Fitting a nanobody to a Lactococcus bacteriocin immunity protein

A surface that mixes charged and oily side chains poses a chemical problem: a binder gains from covering the oily ones, but pays for taking water away from any charge it leaves unpartnered. The largely helical site on this Lactococcus bacteriocin immunity protein is such a surface. All structures and binding outcomes described here are computed, and none has been measured.

Target sequence: MMGEKQVFNKQKTNDFKDLEREVLSELKDIIENSVTTNFEKEKVSIAVDLIEKGVSLSNVLRRLQITFVGKTQSPALKIFNKKISHYLRESQIFGTAFMGSTTSL

Starting nanobody: EVQLVESGGGLVKPGGSLRLSCAASGFDLYLYSMAWFRQAPGKEREFVSKILLFGSTVYADSVKGRFTISRDNAKNSLYLQMNSLRAEDTAVYYCARMDVSREGDYIIWGQGTLVTVSS

In silico complex, binder last:
């Protein structure tokens, strides 16, 4: 207790807008990456369009992950999906809504 | 267990520079948004800078152009390079792991490192 390096504090510092902007920028970079396949470009482009039209970020990102279940991914997309999957589990960024999307893009 | 340990604070003259370090253990720093906050005596803790999941950075207006946040994934460490320091930068600086959530935030704090800017 004394000497603990960790202080847990529930404070509203959420800047969901910054996260959404970063995710959009990363997806657009993936579309332009030379290692990204045409199939990947198509699906990532759909994801970008949906996010820009206001579809829930968690809905779109989970559907993008489902789209590539059991499929080989280029390095850029693989790293993106791995980090997003981990972040969604650990941060609870979307609460308990993980069950809201059941279809691929 | 999750731990954040800041270092590099000290006494510096106005116009000087310091580099703060934050060593993370118990988690992979690369998988989280990370931030620096500071607290001057008698004031509320205030945002300084953050680095997001994919490397985008955000700075408080008061430090833009003078401070640079960065991370080293191999050393699991977060840094704050502070240049052109001013007396108003005097504060305890805290490393923070930020969990972004619509329902609220959970912030894990380090114990802080004191920076004093004085002639």
């Amino acid at each position: 207790m004394m000497g603990e390096k960790q202080v847990f504090n529930k404070q509203k510092t959420n800047d969901f807008k910054d996260l959404e902007r970063e995710v959009l920028s990363e997806l657009k970079d993936i579309i332009e990456n030379s290692v990204t396949t045409n199939f990947e470009k198509e699906k990532v482009s759909i994801a970008v369009d949906l996010i820009e039209k206001g579809v829930s970020l968690s809905n779109v990102l989970r559907r993008l992950q489902i789209t590539f279940v059991g499929k080989t991914q280029s390095p850029a997309l693989k790293i993106f999906n791995k980090k997003i999957s981990h972040y969604l589990r650990e941060s609870q960024i979307f609460g308990t809504a993980f069950m809201g999307s059941t279809t691929s893009l | 267990e999750v731990q954040l340990v800041e270092s590099g604070g000290g006494l510096v003259k106005p116009g000087g520079s310091l580099r703060l370090s934050c060593a993370a253990s118990g988690f992979d720093l690369y998988l989280y948004s990370m931030a620096w906050f500071r607290q001057a005596p008698g004031k509320e803790r205030e945002f300084v800078s953050k680095i997001l999941l994919f490397g985008s950075t955000v700075y408080a207006d008061s430090v833009k152009g003078r401070f640079t946040i960065s991370r080293d994934n191999a050393k699991n460490s977060l840094y704050l390079q502070m240049n052109s320091l001013r007396a108003e930068d005097t504060a305890v600086y805290y490393c923070a792991r930020m969990d972004v959530s619509r329902e609220g935030d959970y912030i894990i704090w380090g114990q802080g490192t004191l920076v004093t800017v004085s002639s």

Residues are numbered sequentially along each chain, not by an antibody scheme. Each trial is compared with the parent sequence, meaning the best design so far.

What does Y30R+Y106K do, given that binder Y30 in CDR1 hydrogen-bonds to and rests against target K83, while Y106 in CDR3 only grazes target N9? The pair is predicted to be tolerated, and the parent sequence stays. In a shifted pose, R30 brushes K83 and K106 brushes target Q6 and K12, suggesting that the bonds made by Y30 are dispensable.

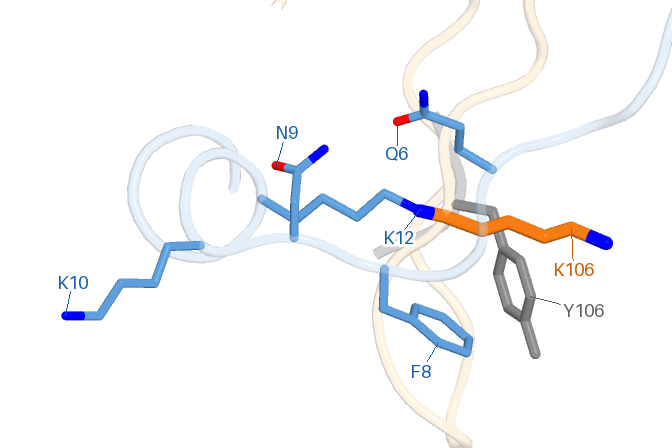
Y106K near target Q6, N9 and K12, with the old side chain gray, the new one orange and target residues blue. Dashes in these pictures mark polar contacts in a single prediction; only those that persist from model to model count as bonds in the text.

Binder K50 in CDR2 forms salt bridges with target D15 and D18, and binder D105 contacts target K12 and hydrogen-bonds to T13. How does K50N+D105S fare? It is predicted to be damaging and is dropped. No reliable pose emerges. Asparagine's lack of a positive charge for the two aspartates is a plausible cause, though D105S may contribute.

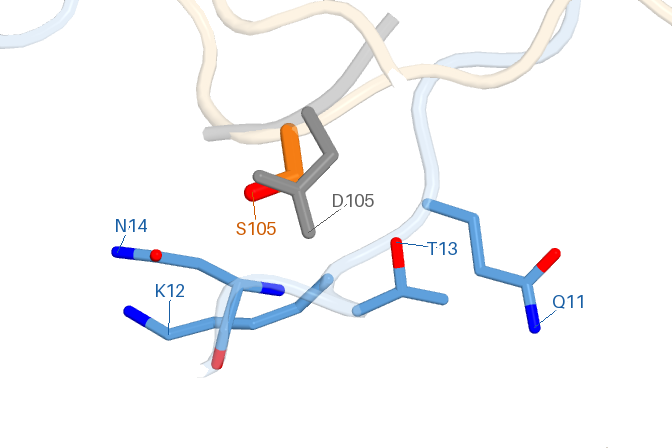
D105S laid onto the parent's pose, near target K12 and T13.

What follows from L52Y+D105E, where binder L52 in CDR2 lies against target D18 and E22, and D105 meets target K12 and T13? These replacements are predicted to be tolerated, but are not kept. The pose shifts: Y52 adds a hydrogen bond to D18, binder K50 loses its salt bridge to that residue, and E105 nears the like-charged target D15. Gains and losses may cancel.

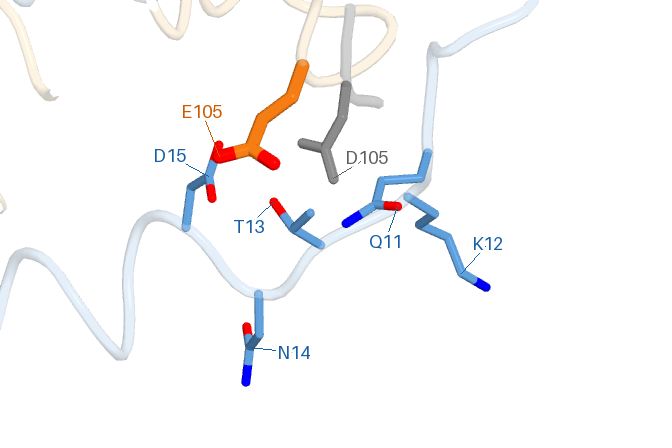
D105E beside target K12, T13 and D15.

Binder L31 in CDR1 touches target K83 and H86, while binder F54 in CDR2 nestles among target E22, E26, F80, K83 and I84. What is the effect of L31W+F54V? The predicted effect is damaging, and the variant cannot be placed with confidence. Valine may be too short to fill the pocket around F54, or tryptophan too bulky at position 31.

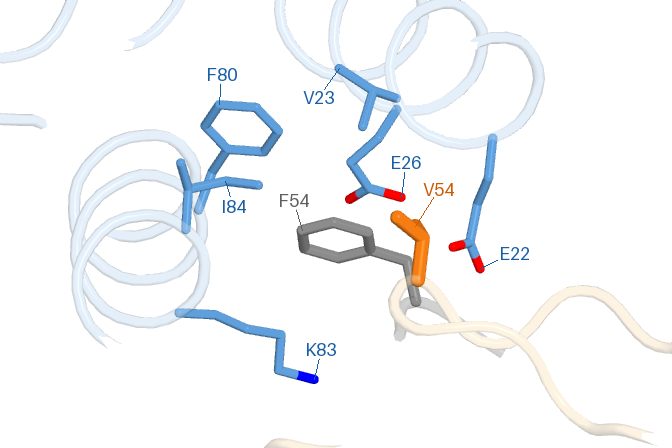
F54V laid onto the parent's pose, among target E22, F80, K83 and I84.

How does L31V+L52D compare, changing the binder leucines that touch target K83 and H86, and D18 and E22, respectively? It is predicted to be severely damaging. Its binding geometry is uncertain, but an aspartate beside two target carboxylates would probably be repelled. The shorter side chain at position 31 could add to the cost.

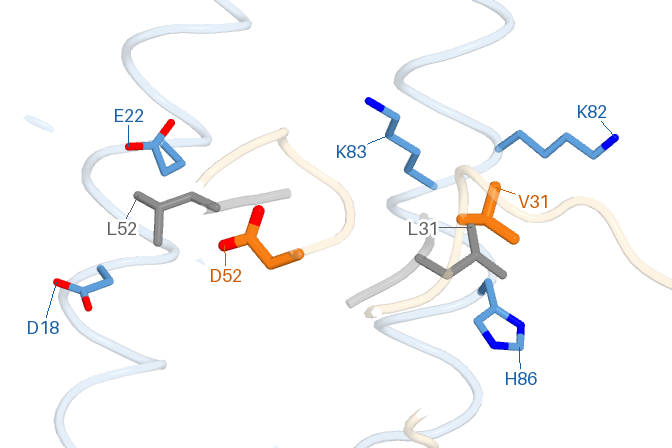
L31V+L52D with target D18, E22, K83 and H86.

What happens when F54W alone enlarges the binder ring that sits against target F80, K83 and I84? This single replacement is predicted to be severely damaging, leaving no dependable pose. The pocket seemingly cannot accommodate tropaphan's wider, rigid ring system, so being aromatic is not enough.

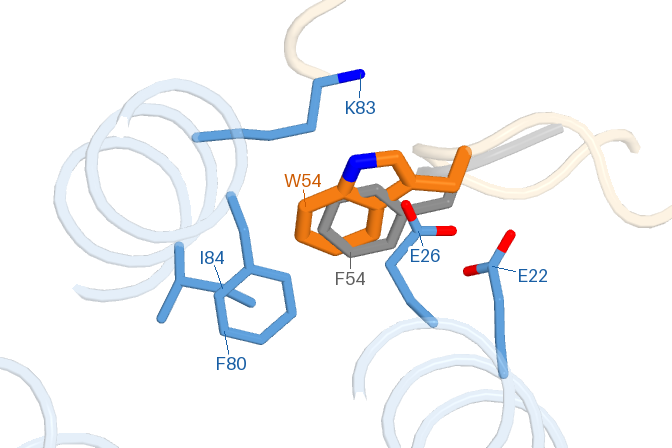
F54W laid onto the parent's pose, among target E26, F80, K83 and I84.

Close to F54 and its pocket, binder S56 hydrogen-bonds to target E22 through both backbone and side chain. What comes of F54E+S56R? Severe damage to binding is predicted, and the new contacts cannot be assigned. Glutamate would bring negative charge into a partly hydrophobic pocket bordered by target E22 and E26, a likely penalty, although this trial does not separate the two replacements.

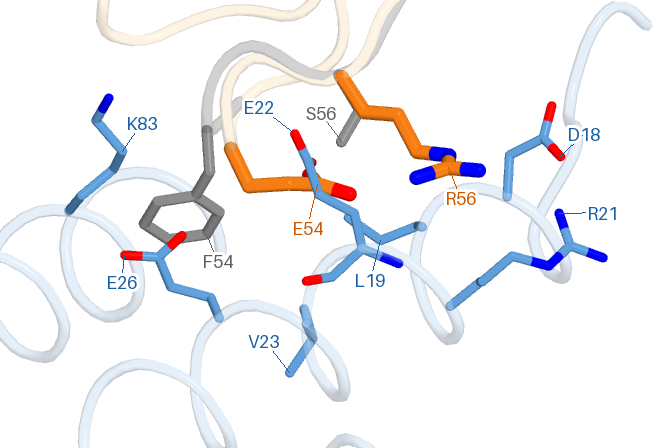
F54E+S56R laid onto the parent's pose, near target E22, E26 and K83.

Binder Y30 bonds to target K83, and the backbone of binder G55 bonds to target E22. Does Y30K+G55S change the picture? It is predicted to be tolerated, without displacing the parent sequence. The pose moves and K30 barely reaches K83, but S55 keeps the backbone bond to E22, which apparently does not require glycine.

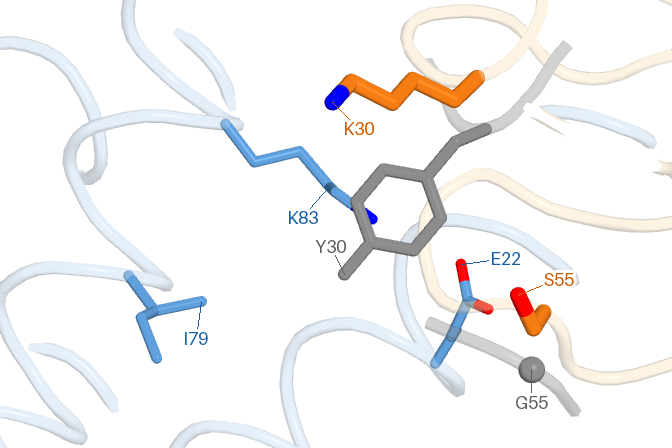
Y30K+G55S with target E22, I79 and K83.

What about Y30Q+F54H+D105W, which alters the binder's contacts with target K83, the F80 pocket, and K12 and T13, respectively? The combination is predicted to be severely damaging and yields no trustworthy pose. Histidine may be too polar for the pocket, but the other replacements cannot be cleared of blame.

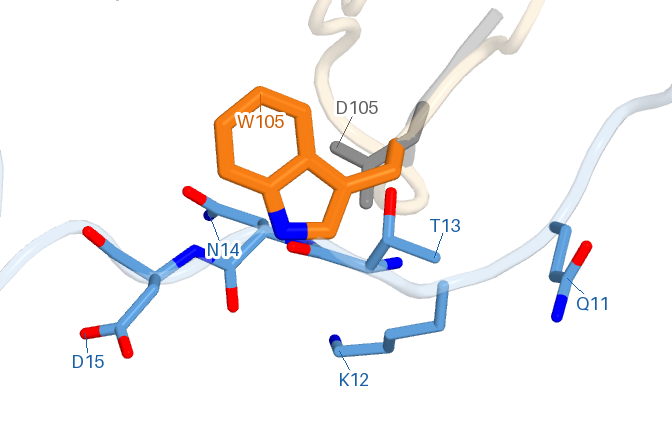
D105W laid onto the parent's pose, near target K12, T13 and D15.

How does Y30S+S101T fare, when Y30 bonds to target K83 and S101 in CDR3 only skims target S91, Q92 and I93? It is predicted to be advantageous and becomes the parent sequence. The pose shifts, leaving S30 in faint contact with K83 and T101 with S91, while binder L31 slips off K83. These contacts do not explain the gain.

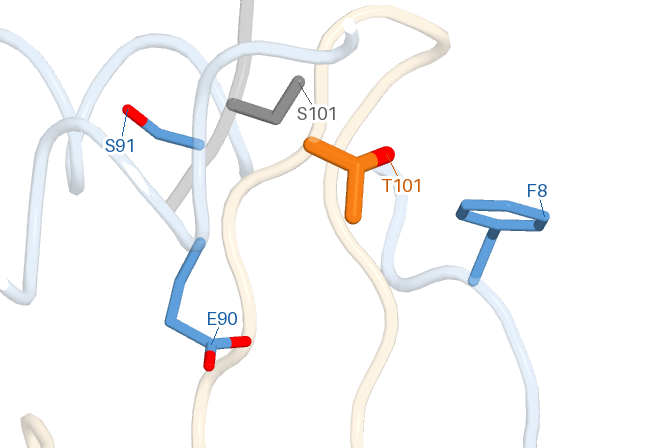
S101T near target F8, E90 and S91, with the old binder laid onto the new pose.

Binder Y32 in CDR1 now leans on target H86, while V58 in CDR2 and T101 hardly reach target D18 and S91, respectively. What does Y32G+V58Y+T101V do? The set is predicted to be advantageous, and all three replacements are carried forward. G32 has no lasting contact, but Y58 lies against D18, and V101 against target S58, Y87 and S91. In the shifted pose, binder R97 gains a salt bridge with target E90. Fuller packing probably helps, though no single replacement can take the credit.

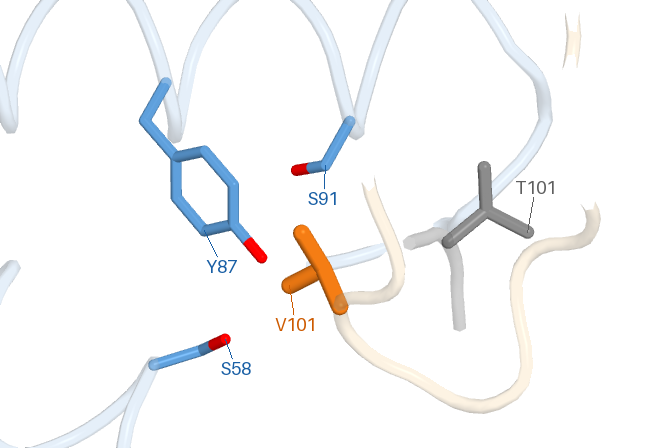
T101V near target S58, Y87 and S91, with the old binder laid onto the new pose.

With binder K50 still bridging target D15 and D18, and binder I107 in CDR3 touching target F94, what results from K50L+I107Y? The pair is predicted to be severely damaging. Y107 still meets F94, whereas L50 touches D15 but cannot form salt bridges. As with K50N, losing the positive charge is the likeliest cause, though neither trial isolates it.

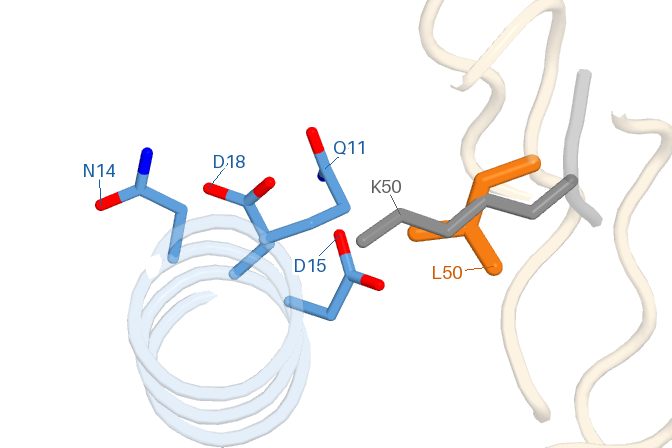
K50L facing target D15 and D18.

Binder Y106 now contacts target F8, Q11, K12 and D15, and hydrogen-bonds to D15. What does Y106S do? It is predicted to be tolerated, and the parent sequence keeps its tyrosine. S106 touches target K5 instead, while binder I107 moves from target F94 to F8 and binder D105 meets K12. The loop seems able to compensate by rearranging.

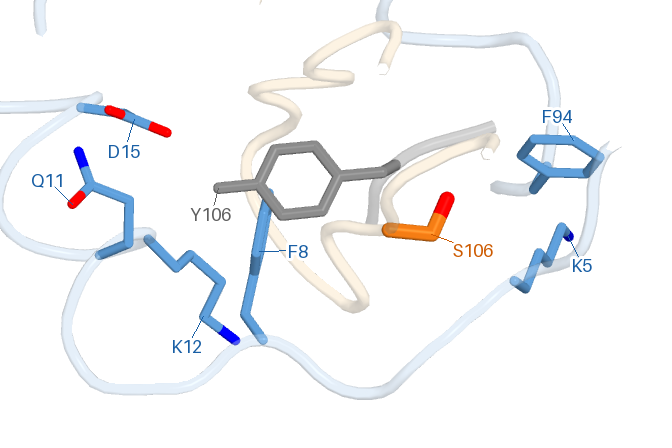
Y106S with target K5, F8, K12 and D15.

What is expected of Y58R+G104Q, where binder Y58 rests on target D18 and G104 in CDR3 just brushes target K12? The prediction is that it is damaging. R58 does form a salt bridge with D18, and Q104 remains peripheral, but binder R102 and I107 lose contact with target T96 and F94, respectively. A second positive partner for D18 may add little, or the loop may need glycine's flexibility.

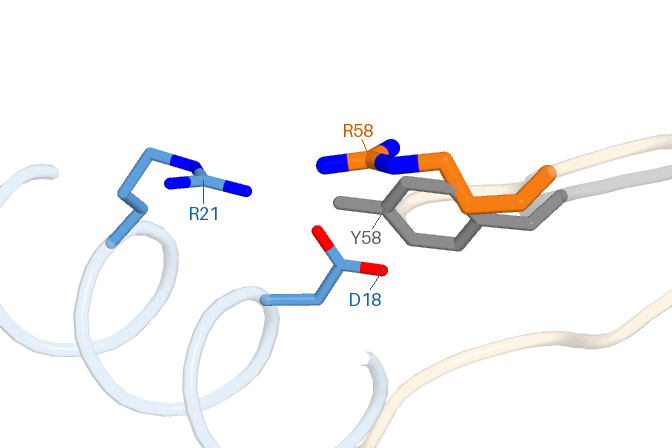
Y58R beside target D18 and R21.

Binder D99 in CDR3 makes only glancing contact with target Y87. How does D99L fare? It is predicted to be strongly advantageous and enters the parent sequence. The pose adjusts, and L99 settles against target Y87, E90 and F94. Leucine probably suits this aromatic patch because it covers the rings without the cost of burying a charge near the acidic E90.

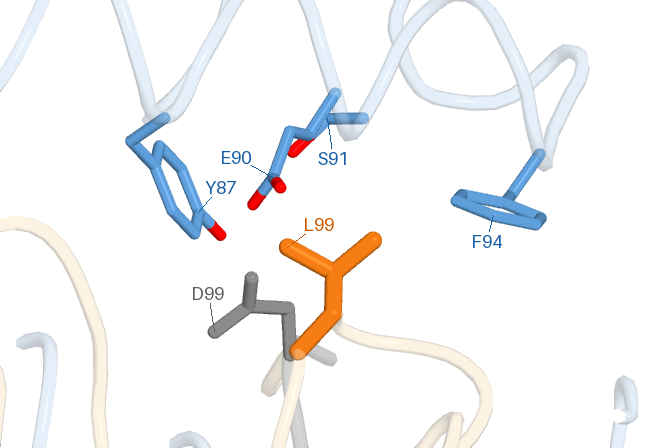
D99L among target Y87, E90 and F94.

On this parent, F54 still occupies its pocket and S56 still bonds to target E22. What does F54M+S56R bring? It is predicted to be tolerated, but is not adopted. M54 keeps the pocket contacts and adds target V23, while R56 gives up the hydrogen bonds to E22 and makes one to target S25. Flexible, nonpolar methionine can apparently stand in for phenylalanine. This also points to glutamate as the problem in F54E+S56R, although the parent sequence differs.

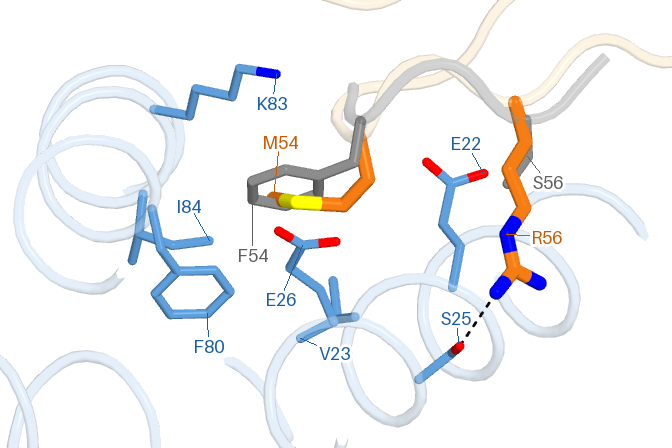
F54M+S56R with target E22, V23, S25 and F80.

The best design overall carries Y30S+Y32G+V58Y+D99L+S101V relative to the start. It is predicted to bind far better, with a confidently modelled interface.

Its sequence: EVQLVESGGGLVKPGGSLRLSCAASGFDLSLGSMAWFRQAPGKEREFVSKILLFGSTYYADSVKGRFTISRDNAKNSLYLQMNSLRAEDTAVYYCARMLVVREGDYIIWGQGTLVTVSS

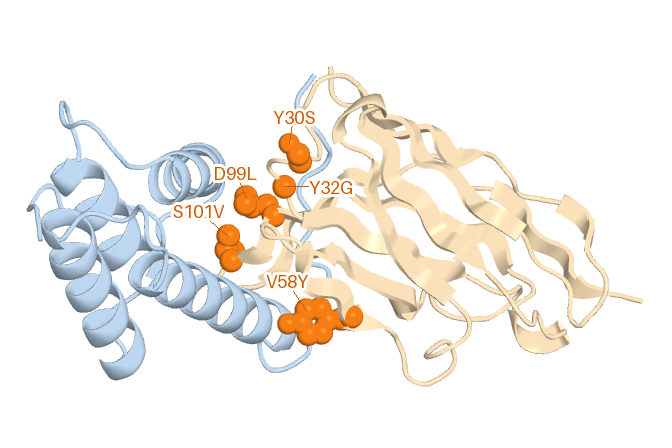
The whole final complex, with the target pale blue, the binder pale orange and side chains that differ from the start as orange spheres.

For this target, the predictions favor an interface carried by CDR2 and CDR3. In CDR2, they favor a positive K50 facing target D15 and D18, uncharged packing residues at 52, 53 and 58, and a backbone from 53 to 56 that hydrogen-bonds to target E22. Binder position 54 is best served by a nonpolar side chain that fits against target F80 and I84: phenylalanine, or methionine as tested alongside S56R.

In CDR3, the clearest preference is for leucine at 99 against target Y87 and F94, accompanied by binder V101 on target S91 and binder R97 paired with target E90. Binder positions 30 and 106 appear more permissive. The predictions argue against tryptophan at 54 and, less directly because those replacements come in combinations, against short or polar side chains there, acids at 52 or 54, and removing the charge at 50.